The target is a phosphoserine phosphatase from core chlorophytes, a group of green algae. Its binding site combines a helix near the N-terminus, the loop that follows it and a second loop near the C-terminus.

Target sequence: MLARAGLPSAAARAAPAAARLSSPPLDRRQRSRSQRQQHQQQQQRLVAAMATDGPKTEASPEVLAYWRSAEAVCFDVDSTFCEDESIDEIAAFLGVGDQVAAMTAKAMGGSVKFEDALAMRLGIMQPSSAKLGEFLAAHPPRLSPGIPELVAALQSRGTAVFLVSGGFRAVIHPIAQSLGIPLDRVYANTIQFKGDGSYAGFDASEFTSRSGGKAAAIREIKRKHGFSRIVMVGDGATDLEARTPDAAGIFIGYGGVVARPTIAAAADWYVYRIADLTDALDA

The starting design is a 90-residue minibinder: MKLIDSIPNADIILDNEEATLTVRDLDTGEETTWRVLDRSPAREMDDGGEPPLIGKFKVVNVDDPSLTVNAQIIAFGPDLEESSLDLFRD

Structure prediction before any mutation:
């Protein structure tokens, strides 16, 4: 797309495109003084808006009390516990990123069932155990800032920490181990392999392989442990769906990786820094 | 992701409260308005000088709900005085 001044590796090249003799654009220097001042003010507002957090939802006193008394906290992993989007990154590593992204978009649009979309994405990827191992070695996970501190604070208070994710156990188990989260507190998807290591499908019995799976996982956590007060922390619609009378009692939205205005509006509390959650444990 | 449009000289209004992105192409005068579905935190690109500020959004055209694209805003130049927009299809 060079015809439209495709952005080279640096934005400075876009400025030379604006100075090209073959397309003498509206030059900012040809503007009146009033027009230049208006442009500069608009640009300053844009930069400030880009640098500002998106919309927030403040926790009510009732939500803060629930947070402080929670018996368990469940975290989504991708774009929440970690900055990564592991299925997309694996797909890109395997050279099929665009195909997998297209299938994800169809599932978000409702034209394909969630369960079928997972099967189709994995079918495109065909991830072998060897290739998955190569991916994991090349792509260490990036924890969201403040996560180790929050997990430590929760564990020191006796609050159970769970990971509840549509991602894969192969990616998530090392993360859980690094933070002292027992592996039986991980609810995620399992890739299956043949004896030669080639892709053989996924475990359809995992809660998070199915629509509504995060809520179902939390109901199982409540049944198994006898918890009453469970929090779900996440970034997206499937995390919000886990807030139900019989699953997570509150949903805390995290916008520090990807902020969604509709999720922020629906959350019981919406934050952009994990440290805000840690700070609220004692305040 | 596939580049589908590039506006190298843009006047852009980002409204965080209304979750809208209004783009005027300063070369053509064309104006489009988008609803913000997702955004990532803005970040600086380290290129050895004044780094550009980059914002990434998923947006939907307010006049065509079937047109959902990824938008990348780059604020650049001295004092971040200029901006451009690239639109990408998944």
């Amino acid at each position: 797309m060079l015809a439209r001044a495709g952005l080279p590796s640096a934005a400075a090249r876009a400025a030379p495109a604006a100075a090209r003799l073959s397309s003498p654009p509206l030059d900012r220097r040809q503007r009146s003084r009033s027009q230049r001042q208006q442009h500069q003010q608009q640009q300053q507002r844009l930069v400030a808006a880009m640098a500002t957090d998106g919309p927030k939802t403040e926790a009510s006193p009732e939500v803060l009390a629930y947070w402080r008394s929670a018996e368990a906290v469940c975290f989504d992993v991708d774009s929440t516990f970690c900055e990564d989007e592991s299925i997309d990154e694996i797909a890109a590593f395997l050279g099929v990123g665009d195909q997998v992204a297209a299938m994800t978009a169809k599932a978000m649009g409702g034209s394909v069932k969630f369960e079928d979309a997972l099967a189709m994405r994995l079918g495109i990827m065909q991830p072998s155990s060897a290739k998955l191992g190569e991916f994991l070695a090349a792509h260490p996970p990036r924890l969201s800032p403040g996560i180790p501190e929050l997990v430590a604070a929760l564990q020191s208070r006796g609050t159970a920490v769970f990971l509840v994710s549509g991602g894969f156990r192969a990616v998530i188990h090392p993360i859980a181990q690094s933070l002292g989260i027992p592996l039986d507190r991980v609810y995620a998807n399992t890739i299956q392999f043949k004896g030669d290591g080639s892709y053989a499908g996924f475990d359809a019995s995992e809660f998070t392989s199915r629509s509504g799976g995060k809520a179902a996982a939390i109901r199982e956590i409540k049944r198994k442990h006898g918890f009453s007060r469970i929090v779900m922390v996440g970034d997206g619609a499937t995390d919000l769906e886990a807030r139900t009378p019989d699953a997570a009692g509150i949903f805390i939205g995290y916008g520090g990786v990807v902020a969604r205005p509709t999720i922020a509006a629906a959350a019981d509390w919406y934050v952009y820094r994990i440290a805000d959650l840690t700070d609220a444990l004692d305040a | 992701m596939k580049l589908i449009d590039s506006i190298p000289n843009a006047d852009i209004i980002l409204d965080n409260e209304e979750a809208t992105l209004t783009v005027r192409d300063l070369d053509t005068g064309e104006e489009t308005t988008w609803r913000v579905l997702d955004r990532s935190p803005a970040r600086e690109m380290d290129d050895g000088g004044e780094p550009p500020l980059i914002g990434k959004f998923k947006v939907v055209n307010v006049d065509d709900p079937s047109l959902t694209v990824n938008a990348q805003i780059i604020a650049f130049g001295p004092d971040l005085e200029e901006s451009s927009l690239d639109l990408f299809r998944d």

All structures and binding outcomes here are computational estimates, and none has been measured.

In the starting model, binder residues L14, A42, L53 and I73 gather around M50 of the target helix, while the binder's I12 and L80 cover target L46 and V47. Binder D38, R39 and P41 meet the target loop running from G256 to R260. Each candidate is made from the parent sequence, meaning the best design so far, and is compared with it. Swaps always refer to the binder.

The first candidate carries P41T and is predicted to bind far more weakly. In the parent, this loop proline rests against target G256 and V257; with threonine, the binder has no reliable placement. Proline restricts the backbone and offers a compact nonpolar ring, and either property may matter here.

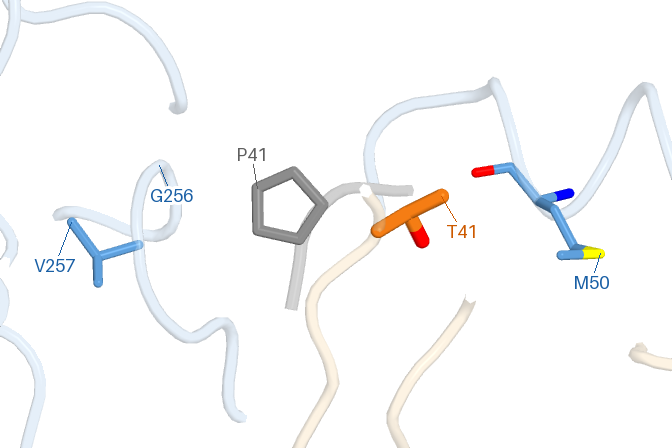
P41T is overlaid on the parent's pose near target M50, G256 and V257, with the old side chain gray, the new one orange and target residues blue. Here and below, any dashes link polar atoms that lie close in one sampled model; the text counts only contacts that most of the models share.

With N16Y, predicted binding is much weaker. The loop asparagine hydrogen-bonds to the backbone of target A49. Tyrosine, in a different pose, bonds to the backbone of target R45, lies against R45, L240, T262, I263 and A266, and uses its own backbone to bond to T262. These contacts bring no advantage, perhaps because the large ring cannot fit the arrangement that the short amide supports.

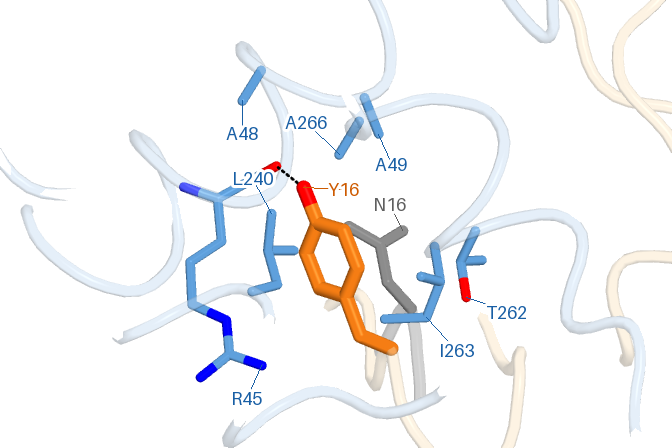
N16Y is shown with the old binder laid onto the new pose, among target R45, A49, L240, T262, I263 and A266.

The swap P41S gives a candidate expected to bind far more weakly. Proline's contact with target G256 and V257 gives way to an uncertain pose. Serine lacks threonine's branch and still fares badly, which points to the loss of proline as the shared problem.

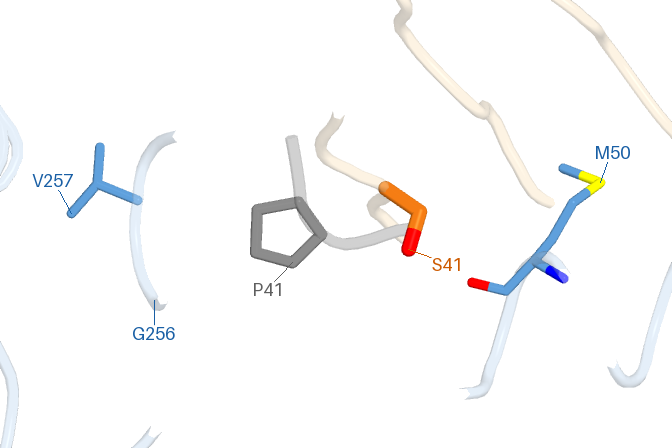
P41S is overlaid on the parent's pose beside target M50, G256 and V257.

Combining L3I, I12E and I73Y greatly weakens predicted binding. Of these strand residues, L3 has no lasting target contact, I12 covers target L46 and I73 touches target M50. The candidate cannot be placed with confidence. A charge and a bulky phenol may both suit this nonpolar patch poorly, but their effects cannot be separated.

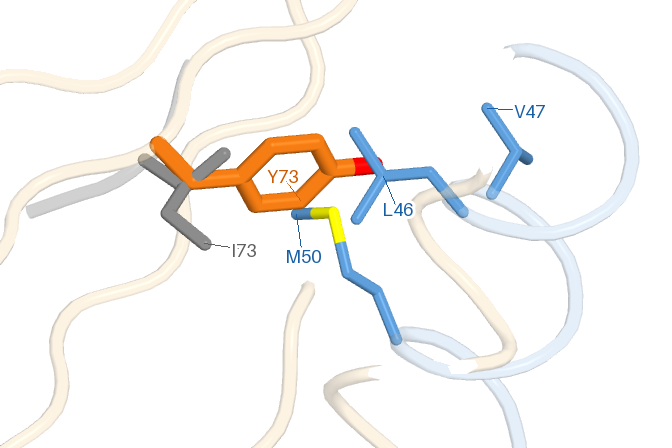
I73Y is overlaid on the parent's pose near target L46, V47 and M50.

A candidate with P8K, L14A and D38R is also predicted to bind far more weakly. The loop residue P8 makes no steady contact, but on the strands L14 lies against target A49 and M50, and D38 touches target V258 and forms a salt bridge with R260. No dependable pose remains. Alanine removes nonpolar surface and arginine sets like charges together, so either could contribute.

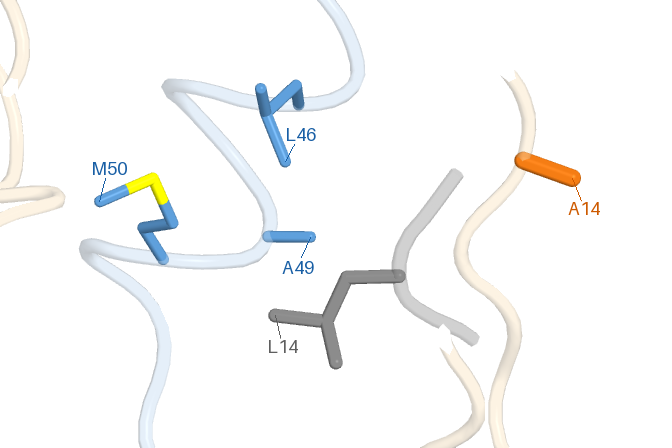
L14A is overlaid on the parent's pose beside target L46, A49 and M50.

Together, L14F, R39I and A42F make modelled binding much weaker. The parent's R39 hydrogen-bonds to the backbone of target M50 and T52, while its own backbone pairs with that of target A259, linking both parts of the site. Isoleucine cannot make those side-chain bonds, and the phenylalanines may crowd target M50, which binder L14 and A42 normally touch. The pose is unresolved, and the three swaps cannot be judged individually here.

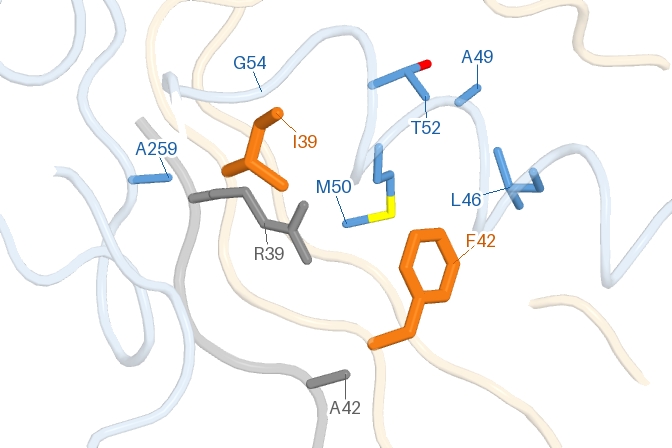
R39I and A42F appear with target L46, A49, M50, T52, G54 and A259.

The single swap L14W yields a design predicted to bind far more weakly. Leucine fits against target A49 and M50, whereas tryptophan leaves the binder without a settled position. The indole ring is probably too large for the space beside the helix.

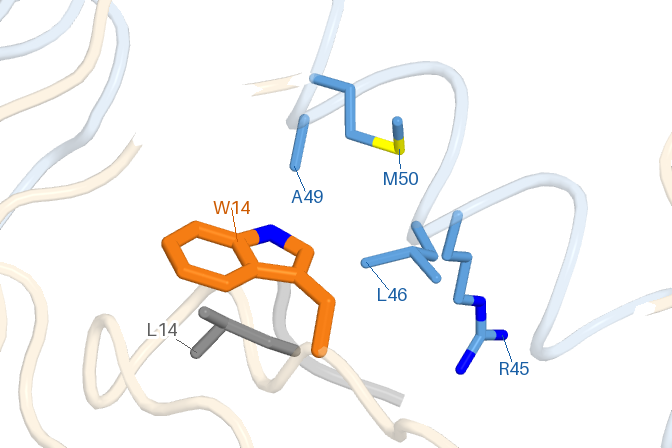
L14W appears with target R45, L46, A49 and M50.

On its own, L14F likewise leads to much weaker predicted binding. Again no trustworthy pose replaces leucine's fit against target A49 and M50, so this swap could have been enough to undo the earlier combination containing it. The position seems to need an aliphatic side chain of about leucine's size.

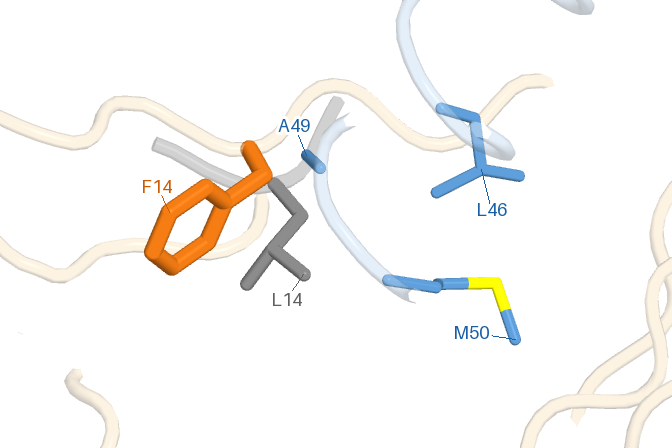
L14F is overlaid on the parent's pose near target L46, A49 and M50.

The next candidate, S40A, is predicted to bind more tightly and becomes the parent sequence. Serine, on the strand just before binder P41, grazes target V257 and V258; alanine grazes only V257. The pose shifts, and neighboring binder R39 gains a hydrogen bond to the backbone of target A49. Removing a hydroxyl beside the valines may let this segment settle better, making the benefit largely indirect.

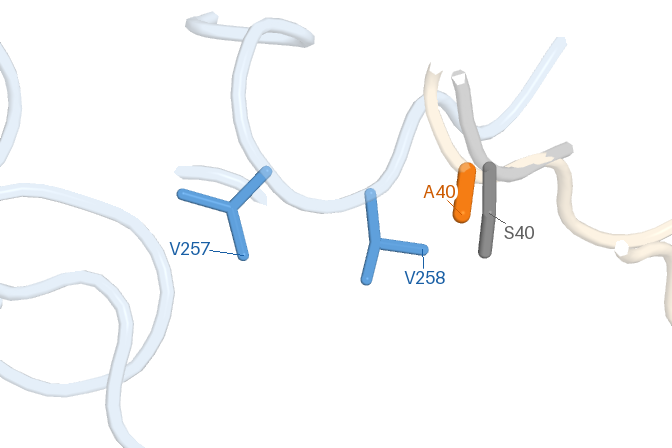
S40A appears beside target V257 and V258.

Adding N9D, D47E and E81N weakens predicted binding. The loop positions 9 and 47 previously had no steady contacts; now D9 forms salt bridges with target R28 and R31, and E47 touches target L2. Strand position 81 keeps its backbone hydrogen bond to target H39. In the shifted pose, binder R43 bonds to target E83 and G256, and binder I54 reaches target M50. However, binder A42 and L53 leave M50, and binder L80 leaves target V47. The new contacts apparently do not repay the lost nonpolar ones.

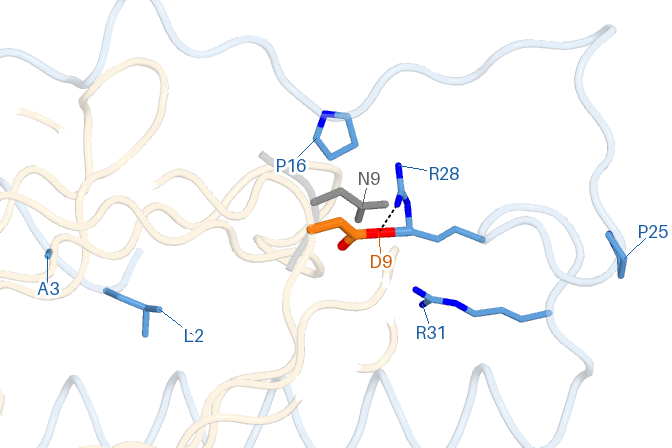
N9D appears with target L2, A3, P16, P25, R28 and R31.

With E81N alone, the binder is expected to bind more weakly. Glutamate and asparagine both bond to target H39 through the backbone, an interaction that needs no particular side chain. The pose moves, but the contacts do not explain the decline.

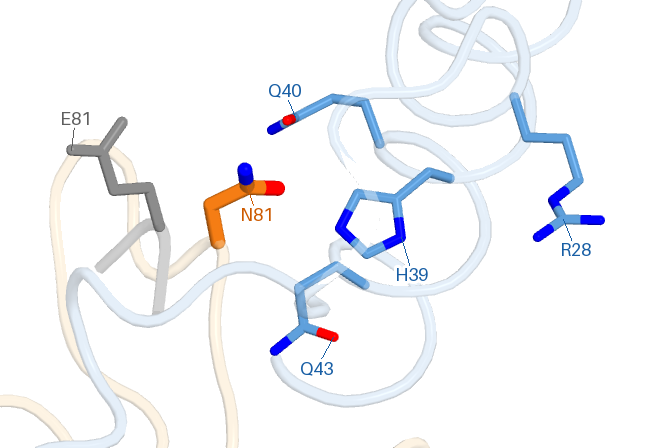
E81N appears with target R28, H39, Q40 and Q43.

The Q72E candidate is predicted to bind more weakly too. Neither residue at this strand position holds a target contact. The pose shifts and binder A42 loses touch with target M50, suggesting that the added charge acts indirectly.

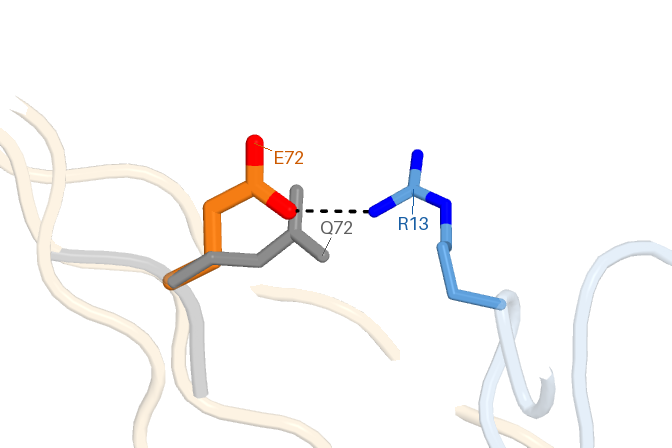
Q72E is shown near target R13, with the old binder laid onto the new pose.

When N9Y, I12V and E81T are combined, computed binding is far weaker. In the parent, N9 has no stable partner, I12 covers target L46 and the backbone of E81 bonds to target H39. The candidate finds no convincing pose. The shorter valine may cover L46 less well, although no swap is isolated.

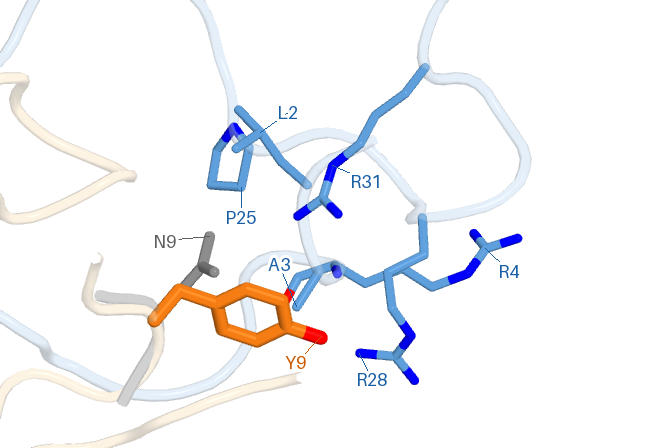
N9Y is overlaid on the parent's pose near target L2, A3, R4, P25, R28 and R31.

A candidate bearing S6Q, P41N and E81S is predicted to bind much more weakly. The strand residue S6 has no steady contact in this parent, and glutamine only brushes target A17 and R20. Position 81 retains its backbone bond to target H39, while position 41 exchanges its contact with target G256 for a glancing one with Y272. As the pose shifts, binder A42, L53 and I73 all leave target M50, and binder F57 moves against it. The result agrees with the other proline replacements, though the accompanying swaps may contribute.

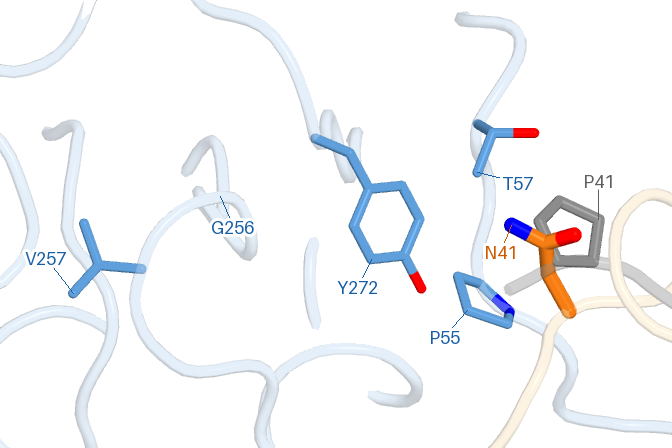
P41N appears with target P55, T57, G256, V257 and Y272.

The combination N9D, M45E and E81N is predicted to bind more tightly, and all three swaps join S40A in the parent sequence. Loop positions 9 and 45 lack steady target contacts both before and after. The pose shifts, and position 81 trades its backbone bond to target H39 for light contact with H39 and Q43. These contacts do not account for the gain. Since E81N alone is unfavorable, N9D, M45E or the combination may be responsible, possibly through long-range attraction to the target's arginine-rich N-terminal region.

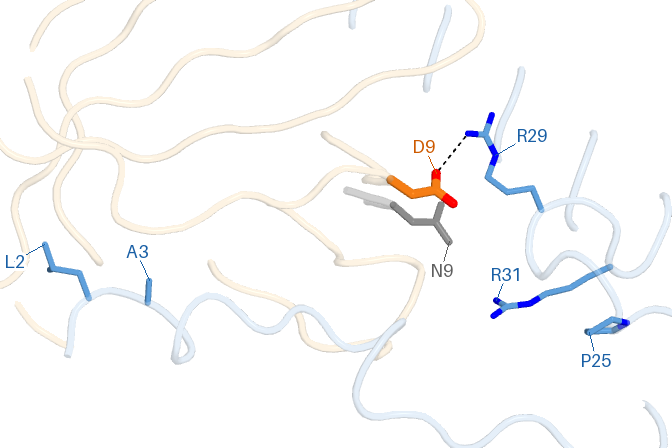
N9D appears with target L2, A3, P25, R29 and R31.

Introducing D5R gives weaker predicted binding. Although this strand aspartate pairs with target R4 in the starting model, it has no steady contact in the current parent, and neither does arginine. The binder shifts, gaining a backbone hydrogen bond from its L26 and a salt bridge from its D27, both to target R29. It loses the backbone bond from its E82 to target Q43, which may be the more useful interaction.

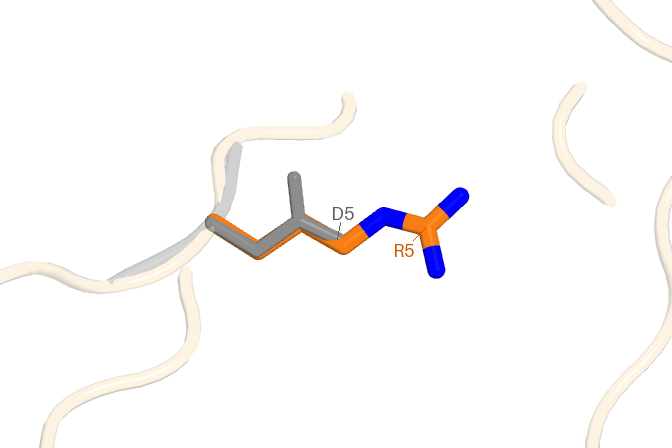
D5R is shown with the old binder laid onto the new pose and no target residue close enough to draw.

The best design therefore carries N9D, S40A, M45E and E81N. It is predicted to bind far more tightly than the starting design, and its interface is modelled with confidence.

Final sequence: MKLIDSIPDADIILDNEEATLTVRDLDTGEETTWRVLDRAPAREEDDGGEPPLIGKFKVVNVDDPSLTVNAQIIAFGPDLNESSLDLFRD

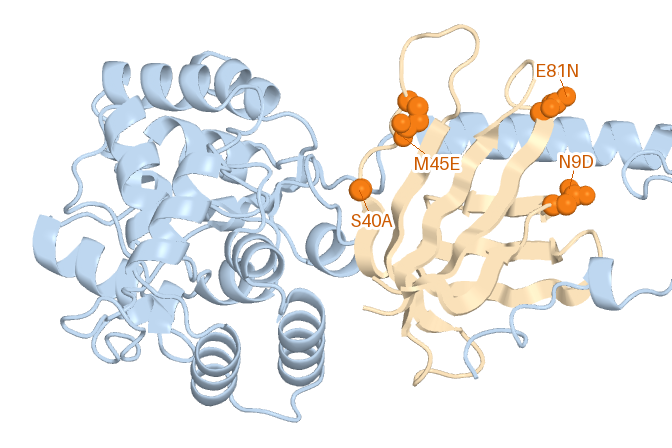
The final complex has the target in pale blue and the binder in pale orange, with side chains that differ from the start as orange spheres.

For this target, the predictions favor a binder that covers the helix with modestly sized aliphatic side chains. Binder L14, A42, L53 and I73 surround target M50, binder I12 and I73 cover target L46, and binder L80 meets target V47. At the polar end of that helix, binder D11 and I13 lie against target Q42, and binder L80, E82 and S83 hydrogen-bond to target Q43. Binder D27 adds a salt bridge to target R28.

Against the target's C-terminal loop, the favored binder pattern is an aspartate at 38 to pair with target R260, an arginine at 39 to link that loop to the helix backbone, a small nonpolar alanine at 40 and a proline at 41. The evidence is most direct for binder positions 14, 16, 40 and 41, where single swaps isolate the effect. The predictions argue against aromatic rings at 14, tyrosine in place of the asparagine at 16 and small polar replacements for the proline. They also disfavor changes that draw the nonpolar cluster away from target M50, even when new salt bridges appear elsewhere.